Target, a DUF2693 domain-containing protein from Cytophagales: MKRQLFHLAHSLRATGLSMADALKRAWQTIKLKAQMLVTPTRFTYVKEDGSERTAIGYYGAAPVVEGGKAENLASLAIRYFDTEVNGWRSFRADRLVIG

Starting binder, a nanobody: QVQLQESGGGLVQPGSSLRLSCAASGFTFPITQMHWVRQAPGKGPEWVSSINLKGDFTNYATSVKGRFSISRDNPSKTLYLQMNSLRPEDSAVYYCAAQTLDFSRLGLLIYYYRGQGTQVTVSS

Here is the predicted structure of the unmutated complex.
């Protein structure tokens, strides 16, 4: 858990956040992922066009290939199933609306 | 080792029902999200349904919603797919898939394991 926190925080620092802000955002992201593993969870993120989306989803990616998704130290993509559009989507941890 | 064994497929007429089973071992089934995926000849794999750890949240592809029902029995480590009102376009090899997590890498890494599948053929 704490190892995951610091790794995500360092990836978030690369987007221009202070270490304090990166840690805060990393923690909120990890809590959201953990909650989405148990039950569909409401969250809000900013899309690339600048608009907000409030989604209800659970954590995961479409299980159409065997094996793992590629890890990427520079990637902040969080994959989820979006229950309202009935499809697999992603958002970026640096665009998650916290607070 | 993760092992998944699908069963319950067969040749049936349109409108029939089938119940698929997936026996699981080699991982902690009660904390694992489970899925059904199907693949028809000459097509790519298609997601069918998913179920969360406790079985109280389920989702379905639009093409099967209202006809198929996913369920799980955690004590027996078994995943099910009840398929009603079967159509010729439901003909495929059906695979169960286990979504496992690897926390040893940077970020969360998702692995999917699949069984060998069970054939469902819907034909007049």
């Amino acid at each position: 858990m704490k190892r995951q926190l610091f790794h995500l925080a360092h990836s978030l620092r690369a987007t221009g956040l202070s270490m304090a802000d990166a840690l805060k955002r990393a923690w909120q992201t990890i809590k959201l992922k953990a909650q989405m593993l148990v039950t569909p969870t409401r969250f809000t993120y900013v899309k690339e066009d600048g608009s907000e989306r409030t989604a209800i989803g659970y954590y995961g990616a479409a299980p159409v290939v065997e094996g793992g998704k590629a890890e990427n130290l520079a990637s902040l993509a969080i994959r989820y199933f979006d229950t309202e559009v009935n499809g697999w989507r992603s958002f970026r941890a640096d665009r998650l609306v916290i607070g | 080792q993760v092992q998944l064994q699908e069963s319950g497929g067969g040749l049936v007429q349109p409108g029939s029902s089938l119940r698929l089973s997936c026996a699981a071992s080699g991982f902690t089934f009660p904390i694992t999200q489970m899925h059904w995926v199907r693949q028809a000849p000459g097509k790519g794999p298609e997601w069918v349904s998913s179920i969360n750890l406790k079985g109280d949240f389920t989702n379905y592809a639009t093409s099967v919603k209202g006809r198929f029902s996913i369920s799980r029995d955690n004590p027996s480590k078994t995943l099910y797919l009840q398929m009603n009102s079967l159509r010729p376009e439901d003909s495929a090899v059906y695979y169960c898939a286990a979504q496992t997590l690897d926390f040893s890498r940077l970020g969360l890494l998702i692995y999917y394991y699949r069984g060998q599948g069970t054939q469902v053929t819907v034909s007049s």

The site consists largely of target loops, with Leu37 and Val38 on a helix and Tyr58 and Phe81 on strands. Initially, the binder's CDR1 meets target Tyr59, CDR2 lies against target Pro40 and Tyr58, and CDR3 reaches target Gly67 and Gly68. Framework residues cover target Pro63, Val64 and Phe81.

All structures and effects on binding are a prediction model's presumably reasonable guesses, not measurements. Numbering runs sequentially along each chain, without an antibody scheme. Each candidate is made from and compared with the best design so far, called the reference. All substitutions are in the binder.

## Candidate 1

What does changing leucine 53 to histidine in CDR2 do?

Prediction: The modelled interface deteriorates. Leu53 only grazes target Leu37, and the candidate cannot be placed with confidence, so the contacts offer no explanation.

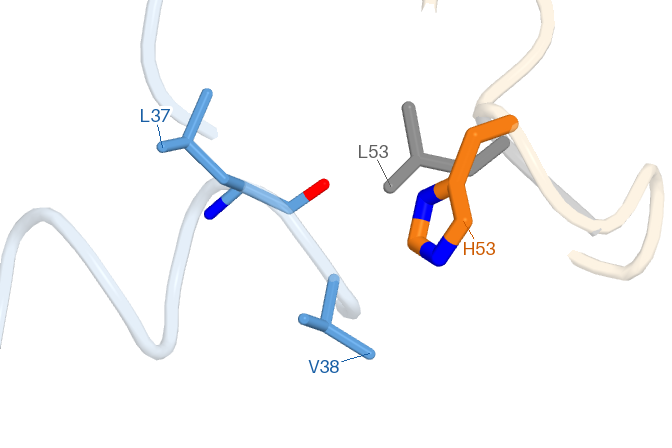
Leucine 53 (gray) to histidine (orange), overlaid on the reference pose, with target Leu37 and Val38 (blue). The close-ups each come from a single predicted structure, whose polar contacts are dashed; the description keeps to bonds found in a majority of the models.

## Candidate 2

What if isoleucine 31 to leucine, in CDR1, accompanies leucine 53 to histidine?

Prediction: The pair is predicted to weaken binding. Ile31 has no lasting contact with the target, and no reliable pose emerges to show what changes.

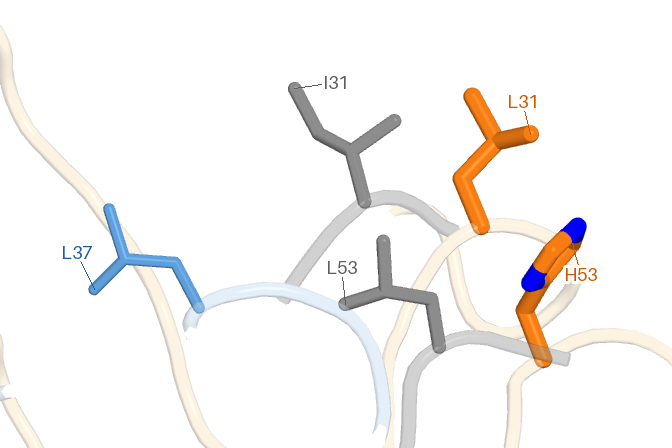
Leucine 53 to histidine and isoleucine 31 to leucine, with target Leu37.

## Candidate 3

How do glutamine 33 to methionine, glutamine 99 to phenylalanine, arginine 105 to serine and leucine 109 to glutamate fare together?

Prediction: Predicted binding is stronger, and this becomes the reference. Both glutamines formerly hydrogen-bonded to the backbone of target Tyr59. In a shifted pose, Met33 in CDR1 lies against target Val38, Thr39, Pro40 and Tyr58, and its backbone bonds to that of target Leu37. In CDR3, Phe99 rests on target Tyr59, Gly60 and Ala70, while Glu109 replaces a marginal contact with a salt bridge to target Lys69. Position 105 stays unengaged.

Nonpolar packing and charge pairing plausibly outweigh the lost hydrogen bonds, though no single substitution can take the credit.

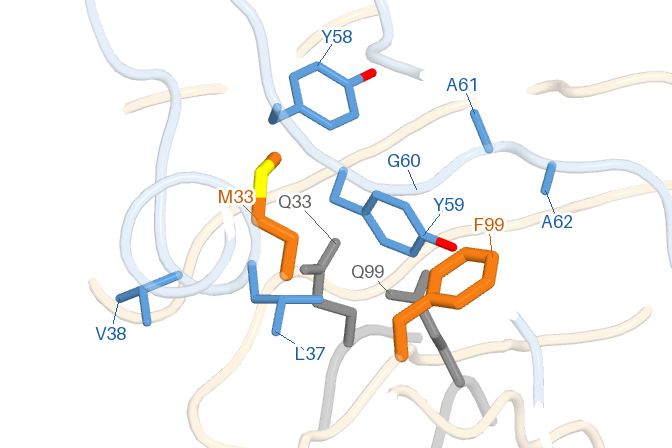
Glutamine 33 to methionine and glutamine 99 to phenylalanine, with target Leu37, Val38 and Tyr58 through Ala62.

## Candidate 4

What follows from isoleucine 31 to leucine alone?

Prediction: Modelled binding is much weaker. Ile31 merely brushes target Val38, yet its isomer leaves no dependable pose. The contacts do not explain this; perhaps isoleucine's branching near the backbone helps shape CDR1.

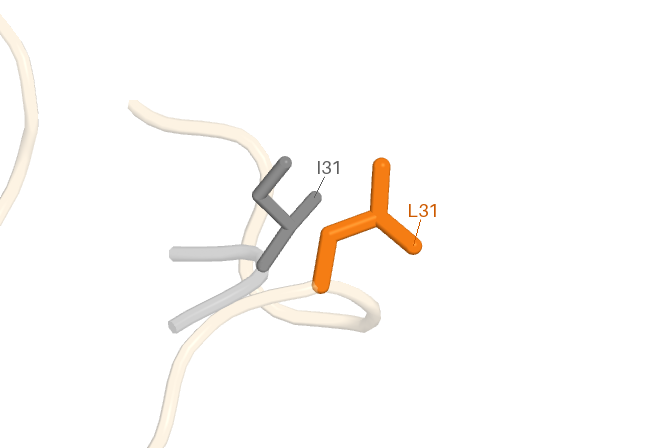
Isoleucine 31 to leucine, with no target residue near enough to draw.

## Candidate 5

What does leucine 53 to histidine do in the current reference?

Prediction: It is predicted to strengthen binding and is carried forward. Where Leu53 scarcely reached target Val38, His53 packs against target Val38 and Thr39 and hydrogen-bonds to the Val38 backbone through both its main chain and its side chain. Binder Thr32 loses its packing on target Leu37.

The same substitution was unfavorable in candidate 1. The intervening shift in pose probably brings this part of CDR2 within hydrogen-bonding reach of the target.

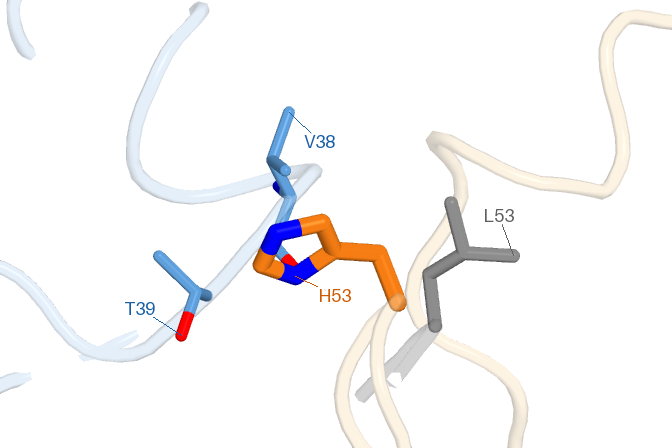
Leucine 53 to histidine, with target Val38 and Thr39.

## Candidate 6

How does tyrosine 111 to phenylalanine in CDR3 affect the complex?

Prediction: It is predicted to be neutral, and the reference stands. Either ring lies against target Gly68 and Lys69, suggesting that the hydroxyl adds little.

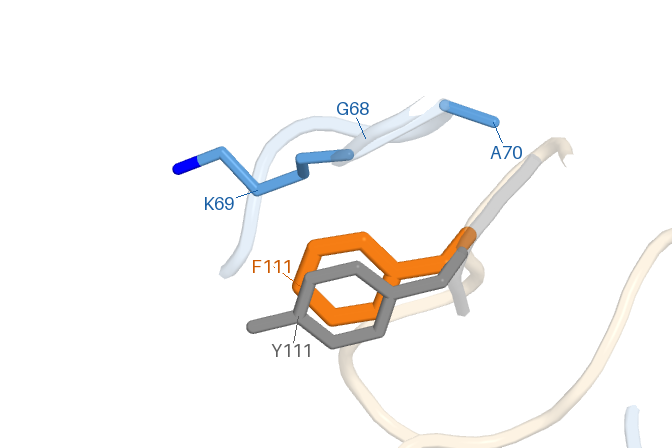
Tyrosine 111 to phenylalanine, with target Gly68, Lys69 and Ala70.

## Candidate 7

What comes of methionine 33 to glutamate, histidine 53 to leucine, phenylalanine 99 to glutamine and leucine 101 to phenylalanine?

Prediction: The set is predicted to destabilize the complex greatly. No trustworthy pose remains. The substitutions remove the packing side chains of Met33, His53 and Phe99 and enlarge Leu101, which sat against target Leu37 and Leu73. Burying a charge at position 33 is probably costly, but its share cannot be separated.

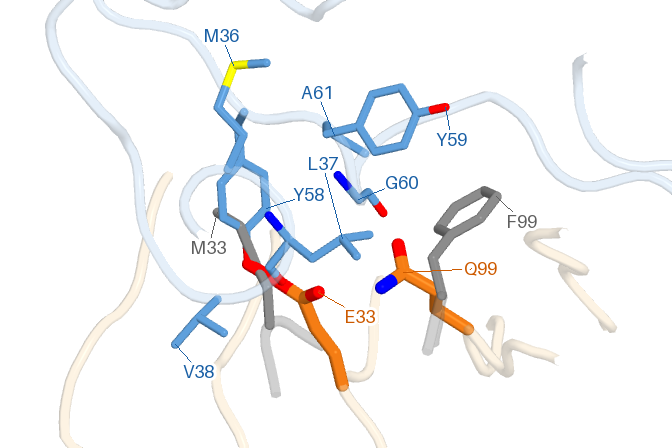
Methionine 33 to glutamate and phenylalanine 99 to glutamine, with target Met36 through Val38 and Tyr58 through Ala61.

## Candidate 8

What happens with histidine 53 to asparagine plus tyrosine 111 to phenylalanine?

Prediction: Predicted binding is about the same, so neither is adopted. Asn53 keeps the main-chain bond and packing with target Val38, and Phe111 keeps the tyrosine's contacts. Histidine's side-chain bond and its contact with target Thr39 disappear, so both seem dispensable.

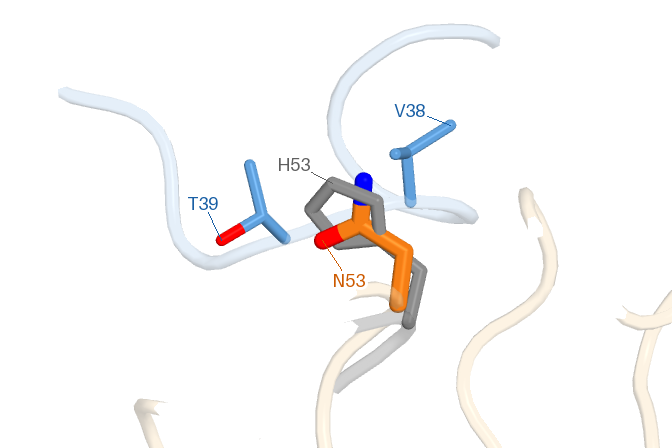
Histidine 53 to asparagine, with target Val38 and Thr39.

## Candidate 9

What is the effect of histidine 35 to leucine in CDR1?

Prediction: The substitution is predicted to be deleterious. His35 fits against target Tyr58, Gly60 and Ala61, whereas Leu35 finds no steady partner. The pose shifts, and despite new contacts elsewhere, binder Met33 leaves target Pro40 and binder Asn52 loses its hydrogen bond to target Thr39. A flat, polar ring may suit this backbone-rich surface better than a branched hydrocarbon.

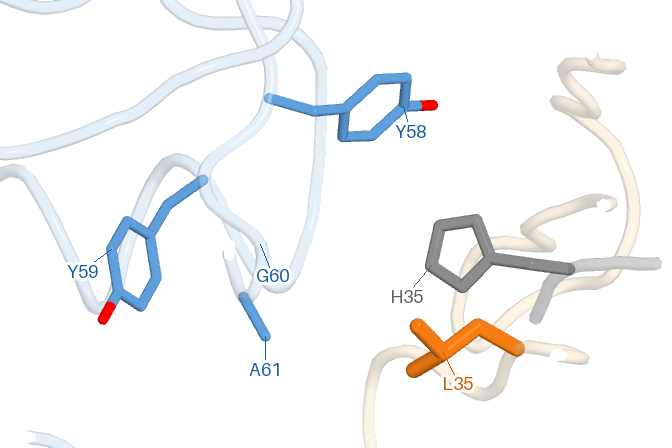
Histidine 35 to leucine, with target Tyr58 through Ala61.

## Candidate 10

How does the binder respond to histidine 53 to proline, glycine 107 to aspartate, isoleucine 110 to valine and tyrosine 111 to lysine?

Prediction: The modelled interface deteriorates sharply. Pro53, which has no backbone NH to donate, loses the hydrogen bonds to target Val38 and touches target Pro40 instead. Val110 lacks isoleucine's backbone bonds to target Ala70 and Glu71, Lys111 leaves target Gly68 and Lys69, and Asp107 stays peripheral. The pose moves, plausibly because CDR2 and CDR3 lose their footholds together.

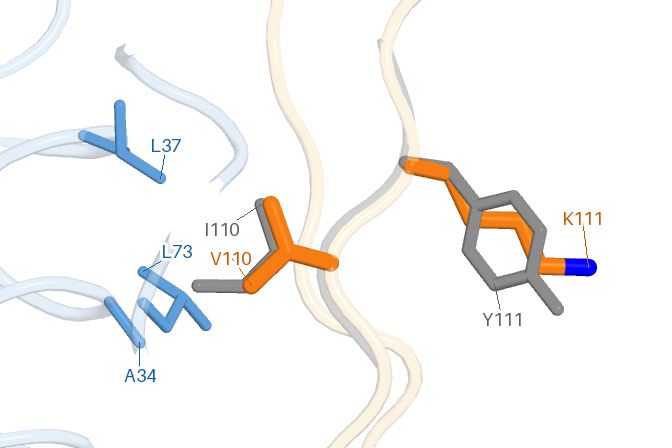
Isoleucine 110 to valine and tyrosine 111 to lysine, overlaid in the candidate's pose, with target Ala34, Leu37 and Leu73.

## Candidate 11

What about histidine 35 to aspartate, threonine 100 to proline, leucine 101 to aspartate and leucine 108 to lysine?

Prediction: Predicted binding is far weaker. The candidate has no reliable placement. Both leucines packed against target Leu73, a poor partner for charged groups, and the His35 ring is gone. Proline may also distort CDR3, so several causes are possible.

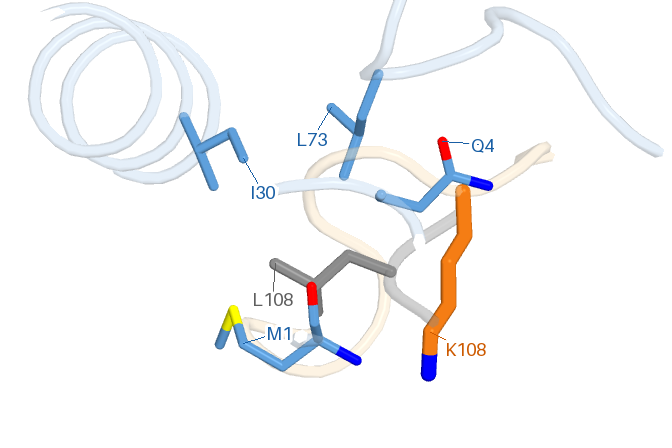
Leucine 108 to lysine, overlaid on the reference pose, with target Met1, Gln4, Ile30 and Leu73.

## Candidate 12

What results from methionine 33 to serine, histidine 53 to proline, glycine 107 to aspartate and tyrosine 111 to lysine?

Prediction: Together they are predicted to be strongly deleterious. In an altered pose, Ser33 hydrogen-bonds to the backbone of target Val38 but lacks methionine's reach to target Pro40 and Tyr58. Pro53 and Lys111 make no persistent contact, and Asp107 only skims target Lys2. Repulsion between binder Lys111 and target Lys69 may add to the lost packing.

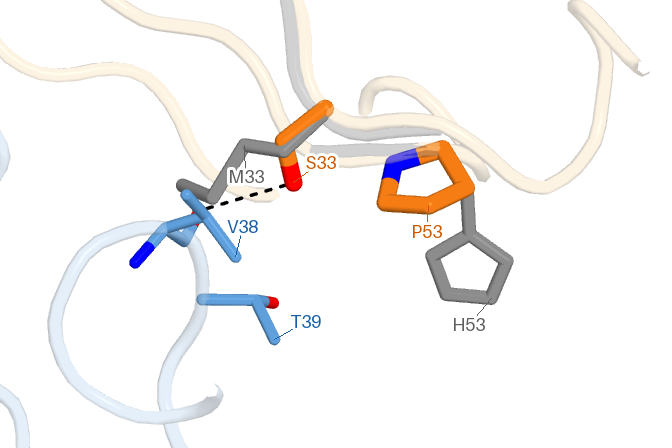
Methionine 33 to serine and histidine 53 to proline, overlaid in the candidate's pose, with target Val38 and Thr39.

## Candidate 13

Where do isoleucine 31 to tryptophan, threonine 32 to methionine, histidine 53 to methionine and tyrosine 111 to glutamate lead?

Prediction: They are predicted to weaken binding severely. Bulkier residues replace light CDR1 contacts near target Leu37, while the His53 and Tyr111 rings are removed. Without a credible pose the cause stays open, although position 31 already looks sensitive in candidate 4.

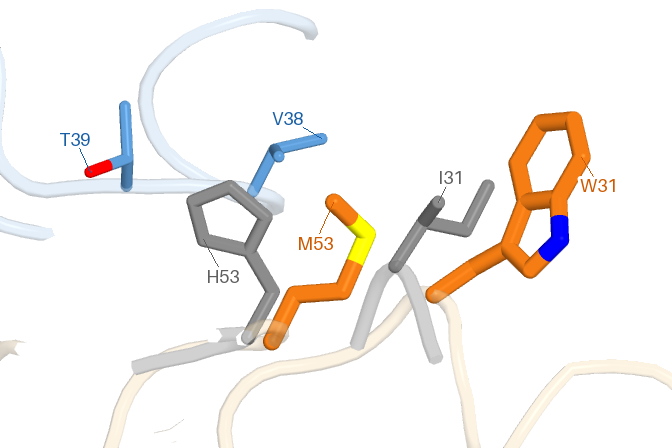
Histidine 53 to methionine and isoleucine 31 to tryptophan, with target Val38 and Thr39.

## Candidate 14

How does phenylalanine 99 to methionine compare with the reference?

Prediction: The modelled interface is about as good, and Phe99 stays. Met99 still covers target Tyr59 and Gly60, while binder Tyr112 takes over the contact with target Ala70. Nonpolar bulk appears to matter more here than aromaticity.

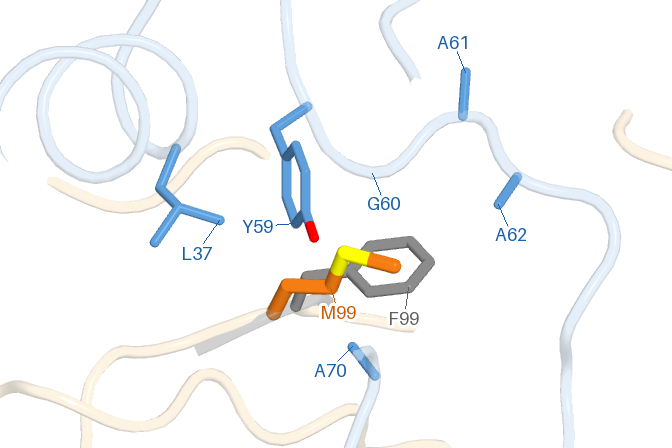
Phenylalanine 99 to methionine, with target Leu37, Tyr59 through Ala62, and Ala70.

## Candidate 15

What do methionine 33 to valine and phenylalanine 99 to proline do?

Prediction: The pair is predicted to destabilize the complex substantially. No convincing pose is found. Both replacements are nonpolar, but they may be too short to reach target Tyr58 and Tyr59 as Met33 and Phe99 do. Proline also constrains the backbone at the base of CDR3.

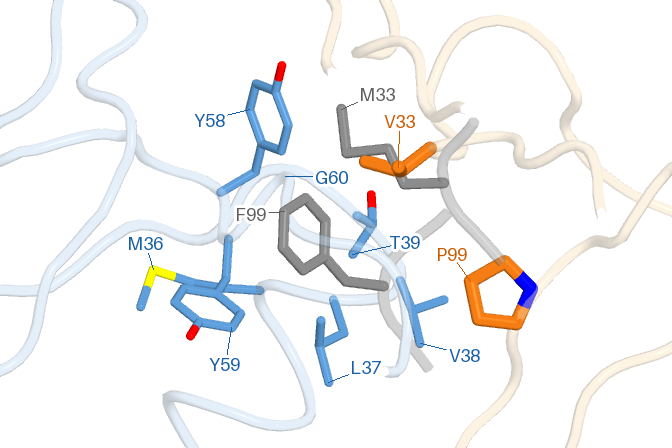
Methionine 33 to valine and phenylalanine 99 to proline, with target Met36 through Thr39 and Tyr58 through Gly60.

## Candidate 16

What follows from threonine 100 to valine and phenylalanine 103 to leucine, both in CDR3?

Prediction: The pair is predicted to be beneficial and enters the reference. Thr100 hardly touched target Leu37, Phe103 had no steady contact, and neither replacement engages the target. Binder Ile110 even loses its backbone bond to target Glu71. The contacts do not explain the gain, though an effect on loop shape is conceivable.

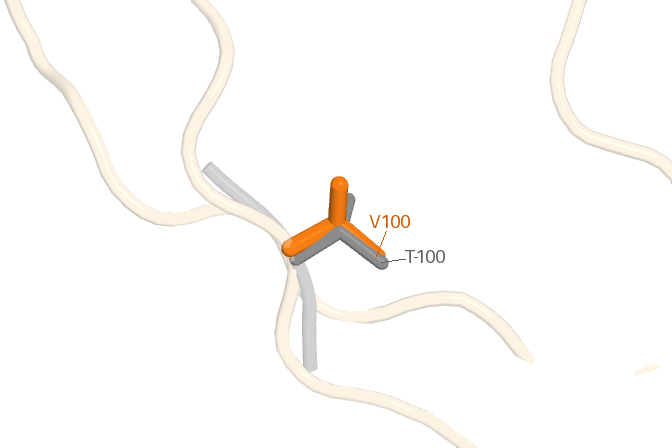
Threonine 100 to valine, with no target residue near enough to draw.

## Candidate 17

How do serine 50 to threonine, leucine 108 to valine, glutamate 109 to glutamine and isoleucine 110 to glutamate fare?

Prediction: Predicted binding is weaker, so the reference holds. In CDR2, Thr50 loses serine's hydrogen bond to target Tyr58. Gln109 gives up the salt bridge to target Lys69, and Val108 trades target Lys2 and Gln4 for Ile30. Glu110 gains a salt bridge to target Lys33 and a hydrogen bond to target Tyr59, but loses isoleucine's hold on target Leu37 and Ala70. The new polar contacts apparently fail to repay the combined losses.

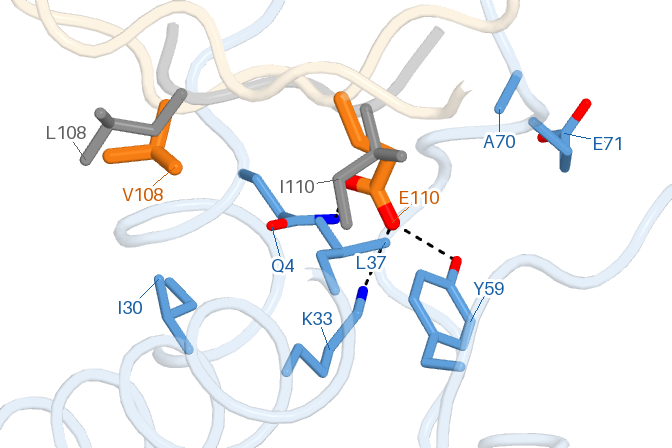
Isoleucine 110 to glutamate and leucine 108 to valine, with target Gln4, Ile30, Lys33, Leu37, Tyr59, Ala70 and Glu71.

## The resulting design

Candidate 16 is the best overall: QVQLQESGGGLVQPGSSLRLSCAASGFTFPITMMHWVRQAPGKGPEWVSSINHKGDFTNYATSVKGRFSISRDNPSKTLYLQMNSLRPEDSAVYYCAAFVLDLSSLGLEIYYYRGQGTQVTVSS

It combines Met33, Phe99, Ser105 and Glu109 from candidate 3, His53 from candidate 5, and its own Val100 and Leu103. Predicted binding is far stronger than at the start, although the interface is modelled with only moderate confidence.

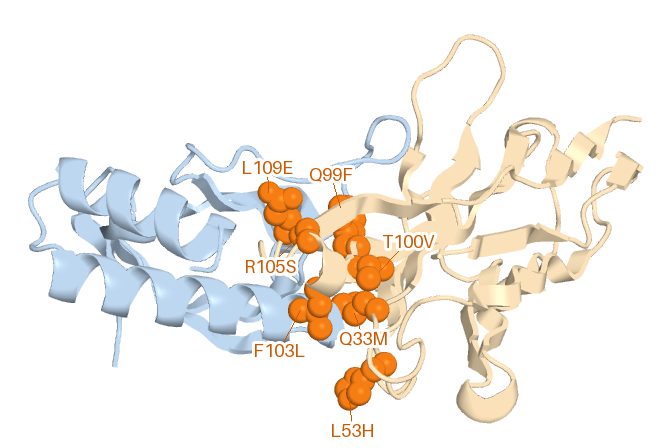
The final complex, with the target pale blue, the binder pale orange and side chains that differ from the start as orange spheres.

## What the target wants

The predictions favor sizeable nonpolar side chains against target Leu37 through Pro40 and Tyr58 through Gly60: methionine at binder position 33, and phenylalanine or methionine at 99. Beside them, they favor binder His35 and Ser50 against target Tyr58, and histidine or asparagine at 53 once the pose allows backbone bonding to target Val38. Along target Gly68 through Ala70, the preferred binder has Glu109 for charge pairing, Ile110 for packing and an aromatic ring at 111. Support for positions 33, 50, 109 and 110 comes only from contacts and combined substitutions.

The predictions disfavor leucine at binder positions 31 and 35. They also disfavor combinations that shorten or charge the nonpolar contact residues, put a charge at 111, or introduce proline at 53, 99 or 100.